Side-chain swaps in an antibody Fv against a YozE SAM-like protein

The target is a small YozE SAM-like domain-containing protein from Eubacteriales, possibly one domain of a longer chain.

Target sequence: MSFYRWILKKHINTMAPVGDLARDMKEDSEFPRDGGKKKIRQYLEACHACSGCMDAFDEAWAEYARERS

Starting Fv: VH: QVQLQQSGPELVRPGASVKMSCKASGYTITSYQMHWVKQRPGQALEWIGMIDPSDGQPTLNQKFRGKATLNVDKSSNTAYMQLSSLTSEDSAVYYCARYRSSFDYWGQGTTLTVSS VL: DIQMTQSPASLSASVGETVTITCRASENINSYVTWYQQKQGKSPQLLVYNANTLAEGVPSRFSGSGSGTQFSLKINSLQPEDFGGYFCQHAADLPATFGGGTKLEVK

Structure prediction before any mutation:
């Protein structure tokens, strides 16, 4: 399962910054849906995501990686 | 300065309907989700539902399906909640709350009294 | 639905004391808990979200902690304005559910 599909399934209803990220990703037609950690992080940086959003991404990716191990 | 101004207290009879409002100022209401919460004395707060104005689709707590109807009017910057088929169980204070990374702003509450 | 169990239901303390209020979630909610203060007859006010992030303007004597299923709100050196109601909310999914509340009273 891709990170994109995982975060939408897991966090679309989370009322915290990780949920904000999931909802923003859903509405972004240009989001790299099959990207790995580095590509997605670079995309978010290119979109000028704030530090809170970047922290939420790093936390979400760590959770995603743990669930796959 | 963000404010959520709710409509005044309501006294209604059982079986009636009521529509209450939550007017936003200091931001555009369609920018963030609006949530509604019920509070009865001596009981935990209950989440009623929310509307995400980006798609206009409400999400309701299953407990409030058929009871609550949520709407947003962009032109007046106002959210609405209608409660139908009122009973004494519906007597409570109702809050609207904005979600932006957290529930950072709450309305002052609308008191609903359903008396027989 | 995720249940939040809050304790104690009431608590008596004196100005200057340190108190702790706890919430337990019925399942793992990571750090997605929010704490509120509610004075009698007033709307809730945000204190802490995401378990340990203080909301803007909240005094540093308030702190939140915990992860998984166990969470705490700590108030160091109670001030007169701190007496009132407190409750937690999980933020992990919909529907949101709330703890039963704690009434903090002056001893």
């Amino acid at each position: 399962m891709s990170f994109y599909r995982w975060i939408l399934k897991k966090h679309i209803n989370t009322m915290a910054p990780v949920g904000d990220l999931a909802r923003d990703m859903k509405e972004d037609s240009e989001f790299p849906r099959d990207g790995g950690k580095k590509k997605i992080r670079q995309y978010l940086e290119a979109c000028h995501a704030c530090s809170g959003c970047m922290d939420a991404f790093d936390e979400a990716w760590a959770e995603y990686a743990r669930e796959r191990s | 300065q963000v404010q959520l101004q709710q409509s005044g207290p309501e006294l209604v009879r059982p079986g009636a309907s009521v529509k209450m409002s939550c007017k936003a100022s200091g931001y555009t209401i369609t920018s963030y989700q609006m949530h509604w919460v019920k509070q009865r004395p001596g009981q935990a707060l209950e989440w009623i539902g929310m509307i995400d104005p980006s798609d206009g689709q409400p999400t309701l707590n299953q407990k409030f399906r058929g009871k609550a109807t949520l709407n947003v009017d962009k032109s007046s910057n106002t959210a609405y909640m209608q409660l139908s088929s009122l009973t004494s169980e519906d007597s409570a204070v109702y809050y609207c709350a904005r979600y932006r990374s957290s529930f950072d702003y709450w309305g002052q509450g609308t008191t609903l009294t359903v008396s027989s | 639905d995720i249940q939040m169990t809050q304790s104690p239901a009431s608590l008596s303390a004196s100005v200057g004391e340190t108190v702790t209020i706890t919430c337990r979630a019925s399942e793992n909610i990571n750090s997605y808990v929010t704490w509120y203060q509610q004075k009698q007859g007033k709307s809730p006010q945000l204190l802490v979200y995401n378990a340990n992030t203080l909301a803007e303007g909240v005094p540093s004597r308030f702190s939140g902690s915990g992860s998984g299923t166990q969470f705490s709100l700590k108030i160091n050196s109670l001030q007169p304005e701190d007496f009132g109601g407190y409750f937690c909310q999980h933020a992990a999914d919909l529907p949101a559910t709330f703890g039963g509340g704690t009434k903090l009273e002056v001893k």

The site comprises a loop, N13 to A16, and the helical residues H11, P17, V18, D20, R23, D24 and E27. Binder residues are labelled heavy or light and numbered sequentially along each chain; unlabelled residues are the target's. All structures and changes in binding reported here are predicted, not measured.

1. Heavy Y99P + light L94Y replaces a CDR-H3 tyrosine that rests against M15 and D20 and hydrogen-bonds to D20 and the A16 backbone, and a CDR-L3 leucine lying against N13. With these swaps in place, the binder is predicted to fall far below the working design, here the starting Fv. No reliable complex emerges. Proline cannot make the tyrosine's bonds and may distort the loop.

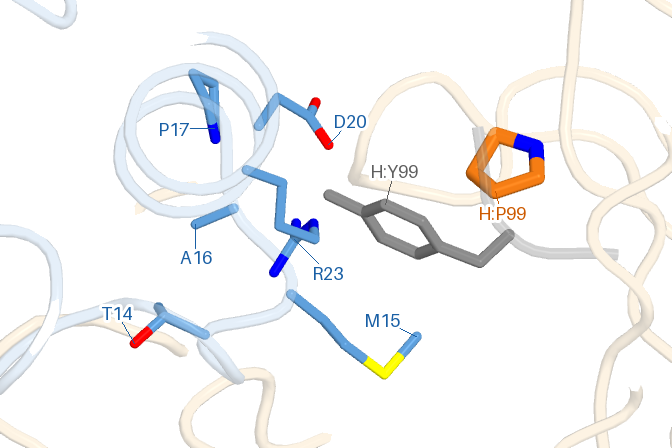
Heavy Y99P near M15, A16 and D20, with the old side chain gray, the new one orange and target residues blue. Here and below, any dashes link polar atoms that lie close in one sampled model; the text follows the consensus of the predictions, so the two can differ.

2. Heavy Y99F + heavy S101I + light N50D alters the same tyrosine, a serine hydrogen-bonded to D20, and an asparagine grazing A16. Scored against the working design, the variant has far worse predicted binding. Its placement is uncertain, plausibly because both hydroxyls serving D20 are gone.

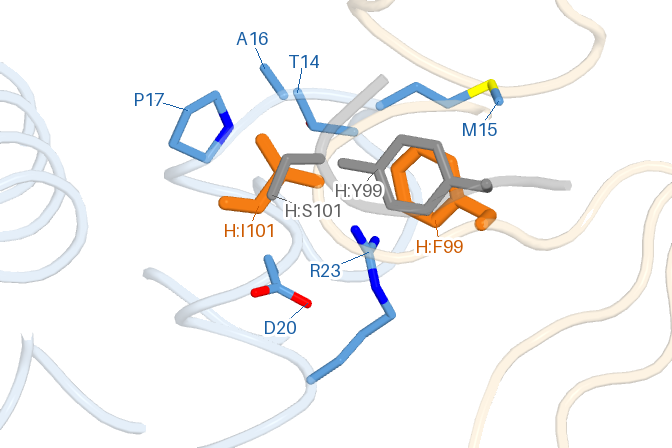
Heavy Y99F + heavy S101I near M15, A16 and D20.

3. Heavy Y99W + heavy S101D again changes both hydrogen-bond partners of D20. The pair greatly weakens predicted binding. The model settles on no pose; the indole may be too bulky, and the new aspartate may repel D20.

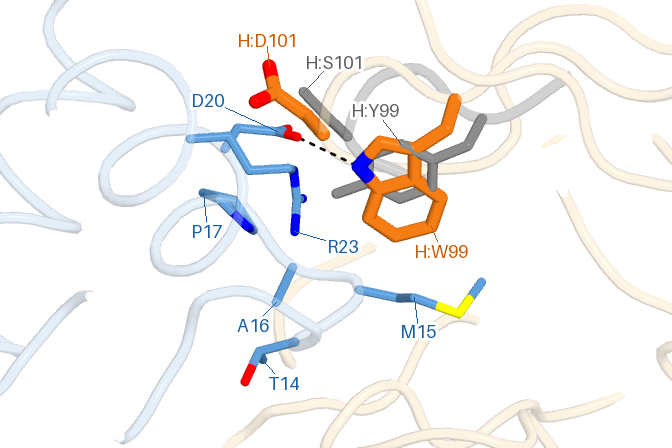
Heavy Y99W + heavy S101D near M15, D20 and R23.

4. Light A91H + light A92L + light L94Q reworks CDR-L3. Light A91 touches M15 and pairs with its backbone, the light A92 backbone bonds to T14, and light L94 meets N13. So altered, the binder is expected to underperform the working design by a wide margin. No dependable pose is found, perhaps because histidine crowds M15.

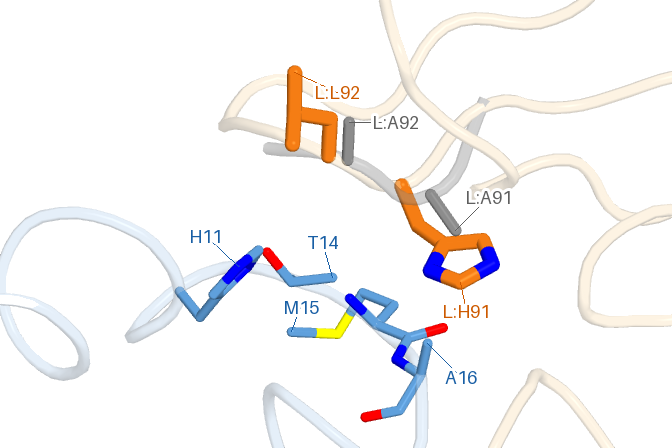
Light A91H + light A92L, laid onto the working design's pose, near T14 and M15.

5. Heavy Q33L + heavy Y99K + heavy F103L changes a glutamine at the fringe of M15 and R23, and two aromatic residues packed against M15. The variant's computed binding is judged far worse. Its docking is unresolved; the lysine may be repelled by R23, and both rings beside M15 are lost.

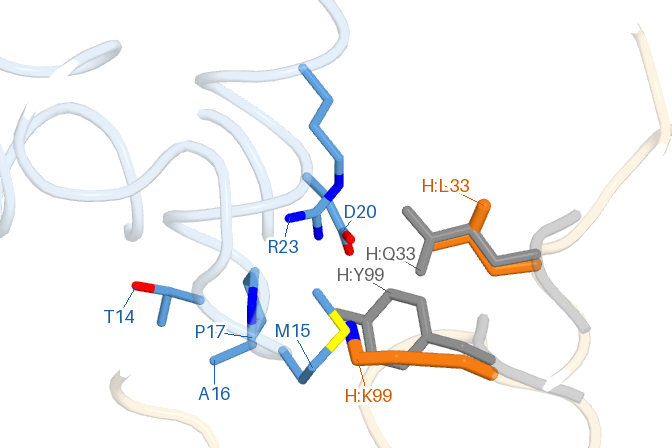
Heavy Y99K + heavy Q33L, laid onto the working design's pose, near M15, D20 and R23.

6. Light A91S + light A92E + light L94I returns to the residues facing M15, T14 and N13. These swaps weaken predicted binding. Yet the existing contacts persist, the serine adds a hydrogen bond to the M15 backbone, and heavy H35 now touches M15. The contacts do not explain the decline.

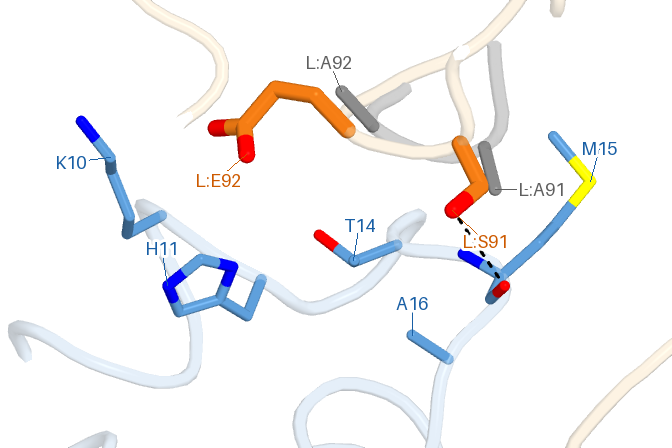
Light A91S + light A92E near K10, T14 and M15.

7. Heavy S101V + heavy F103L + light A91G changes the serine bonded to D20 and two side chains touching M15. With these in place, the binder is predicted to outperform the working design, and replaces it. The valine bonds to D20 through its backbone, the leucine still meets M15, and the glycine keeps only the backbone pairing. Heavy H35 reaches M15, heavy Y99 bonds to R23, and light Y49 meets P17, while light N30, light A92 and light D93 lose their bonds to E63, T14 and N13. Smaller side chains may let the target loop settle differently, though no single swap can be credited.

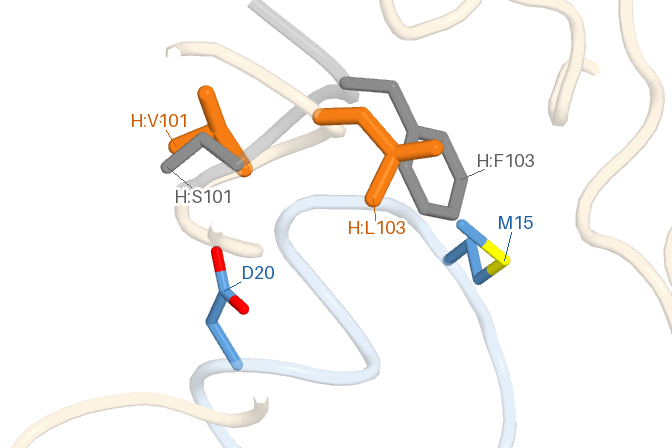
Heavy S101V + heavy F103L near M15 and D20.

8. Heavy H35I + light N50H + light G91Y replaces a histidine against M15, an asparagine now against P17, and the glycine paired with M15. Set against the new working design, the variant has far poorer predicted binding. No convincing complex forms, possibly because tyrosine cannot fit in the glycine's place.

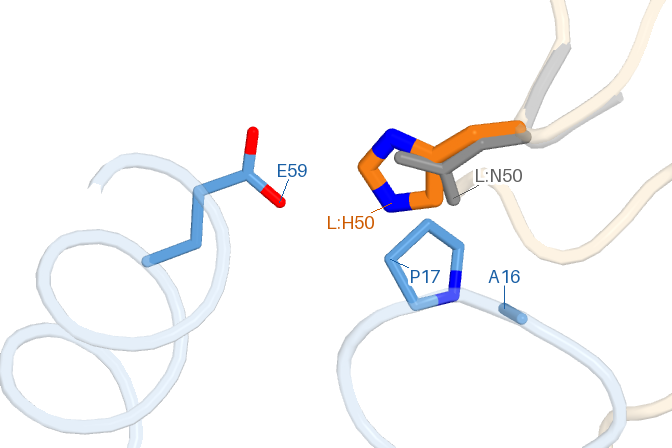
Light N50H, laid onto the working design's pose, near A16, P17 and E59.

9. Heavy Y99E + heavy V101S exchanges the tyrosine contacting M15, A16, D20 and R23, and the valine whose backbone bonds to D20. Together they strengthen predicted binding, and the variant becomes the working design. The glutamate keeps contact with M15 and forms a salt bridge with R23, although it lies near the like-charged D20. The restored serine touches A16 and P17, pairs with the A16 backbone, and bonds to D20 through both backbone and side chain. These gains probably outweigh the repulsion.

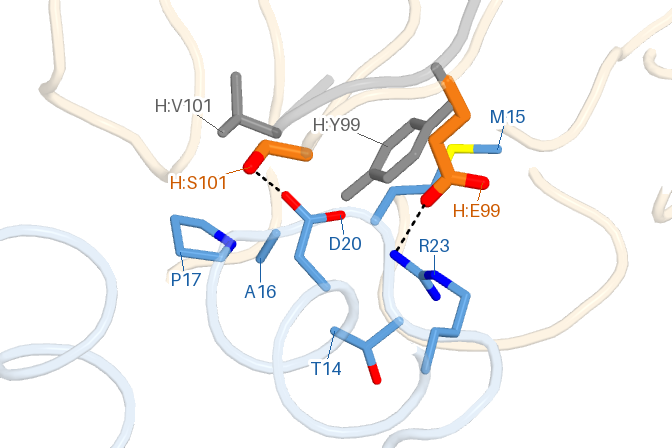
Heavy Y99E + heavy V101S near M15, A16, D20 and R23.

10. Light Y49W + light G91L + light A96G alters a framework tyrosine against P17, the glycine paired with M15, and an alanine brushing M15. Carrying these, the binder is predicted to underperform the working design severely. The pose is indeterminate, again consistent with crowding at light 91.

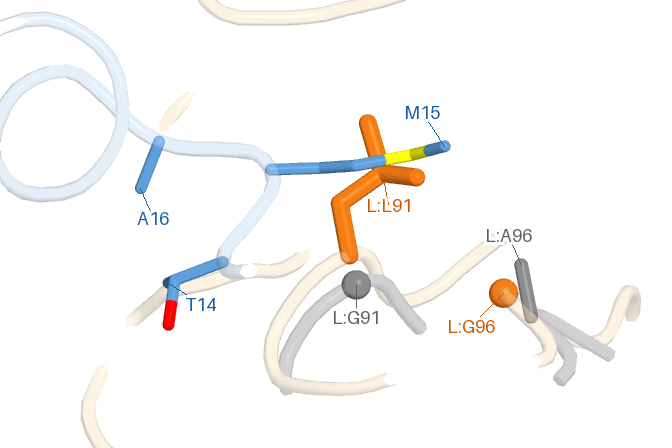
Light G91L + light A96G, laid onto the working design's pose, near T14, M15 and A16.

11. Heavy S101V + light Y32P + light Q89I removes the serine engaging A16, P17 and D20, a tyrosine spanning H11, T14, A16 and V18, and a glutamine just reaching M15. Modelled binding for this variant is judged far worse. It has no trustworthy pose. Since valine was tolerated at heavy 101 earlier, loss of the broad tyrosine surface is the likelier cause.

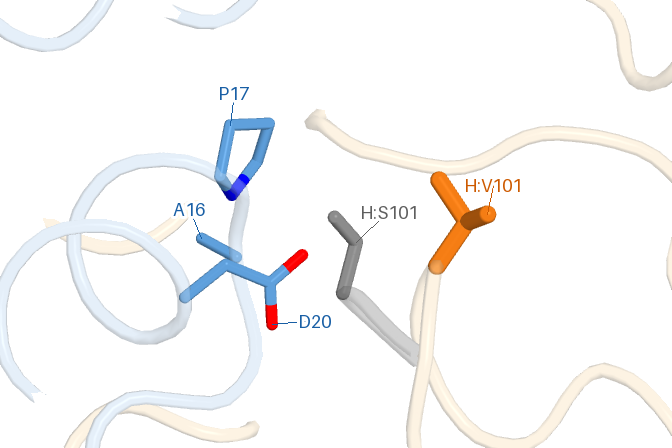
Heavy S101V, laid onto the working design's pose, near A16, P17 and D20.

12. Heavy R100L + light G91L replaces an arginine in marginal contact with D20 and the glycine paired with M15. The two swaps sharply weaken predicted binding. No stable placement is found. Leucine may again overfill light 91, and a positive charge beside D20 is also lost.

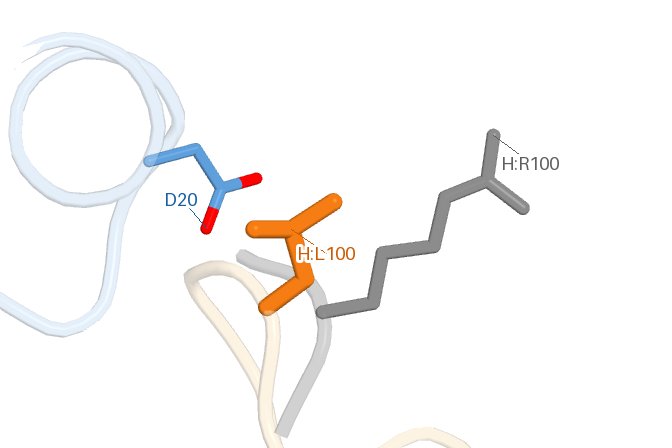
Heavy R100L, laid onto the working design's pose, near D20.

13. Heavy Q33A + heavy S101R changes a glutamine skimming R23 and the serine at A16, P17 and D20. With both present, the binder is expected to fall well short of the working design. The alanine makes no lasting contact. The arginine keeps the backbone bonds and touches P17, but loses the A16 packing and the side-chain bond to D20, and forms no salt bridge. A short hydroxyl side chain seems to suit this spot better than a long cation.

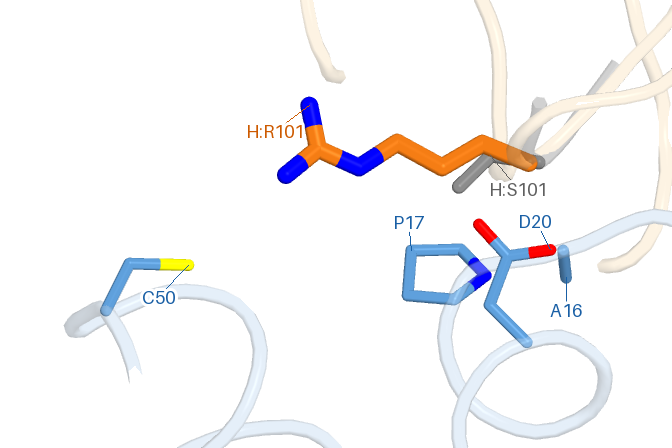
Heavy S101R near A16, P17 and D20.

14. Light N30G + light G91S + light A92E changes an asparagine now without steady contact, the glycine paired with M15, and an alanine grazing T14. Compared with the working design, the variant has far worse computed binding. Nevertheless, the serine adds packing and a hydrogen bond at M15, the glutamate gains a salt bridge with K10 and a backbone bond to T14, and light Y32 bonds to E63. Light N50 leaves P17, but that hardly explains so large a drop. Both variants combining this serine and glutamate fare poorly, so their effects cannot be separated.

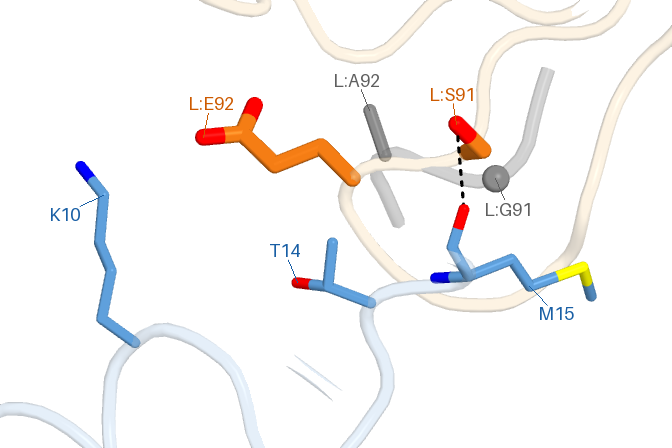
Light G91S + light A92E near K10, T14 and M15.

15. Heavy S102A + heavy L103F + light A92K replaces a serine with no regular contact, the leucine against M15, and the alanine grazing T14. The combination strengthens predicted binding and is carried forward. The new alanine brushes M15, the restored phenylalanine packs against it, and the lysine bonds to T14 through its backbone. Heavy S101 leaves P17, but the unchanged heavy R100 now lies against D20 and forms salt bridges with D20 and D24. A small rearrangement of CDR-H3 may therefore underlie the gain.

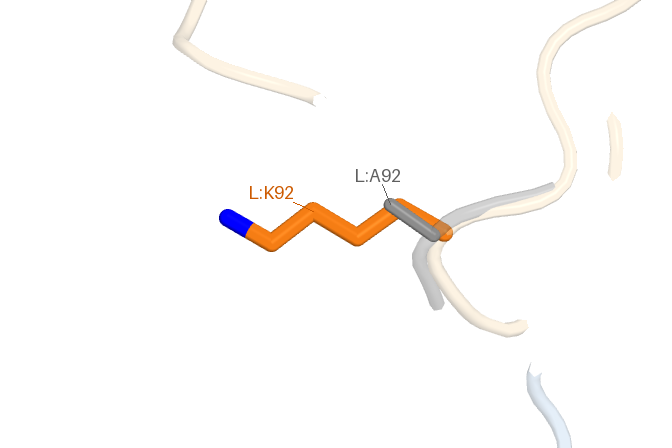
Light A92K, with no target residue close enough to be drawn.

This last variant is the best overall, with a confidently modelled interface and far better predicted binding than the start. Its net swaps are heavy Y99E + heavy S102A + light A91G + light A92K.

Final Fv: VH: QVQLQQSGPELVRPGASVKMSCKASGYTITSYQMHWVKQRPGQALEWIGMIDPSDGQPTLNQKFRGKATLNVDKSSNTAYMQLSSLTSEDSAVYYCARERSAFDYWGQGTTLTVSS VL: DIQMTQSPASLSASVGETVTITCRASENINSYVTWYQQKQGKSPQLLVYNANTLAEGVPSRFSGSGSGTQFSLKINSLQPEDFGGYFCQHGKDLPATFGGGTKLEVK

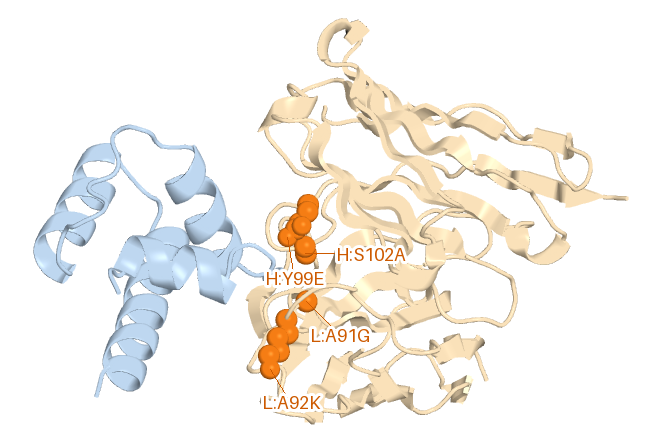
The final complex, with the target pale blue, the binder pale orange and side chains that differ from the start as orange spheres.

The predictions favor a binder that encloses M15 and complements the charged helix beside it. Heavy F103, heavy E99 and light Q89 pack around the methionine, while glycine at light 91 pairs with its backbone. On the helix, they favor glutamate at heavy 99 for R23, arginine at heavy 100 for D20 and D24, and serine at heavy 101 for D20 and A16. The aromatic light Y32 covers H11, T14, A16 and V18, and light Y49 and light N50 meet P17. Light K92 holds T14 by its backbone, and light L94 rests against N13.

The predictions disfavor bulk at light 91, where every variant with histidine, tyrosine or leucine loses its pose, and serine there combined with glutamate at light 92. Variants with proline, phenylalanine, tryptophan or lysine at heavy 99, isoleucine, aspartate or arginine at heavy 101, or proline at light 32 also fare badly. Because every swap is tested alongside others, these preferences remain inferences, and added contacts alone do not ensure better predicted binding.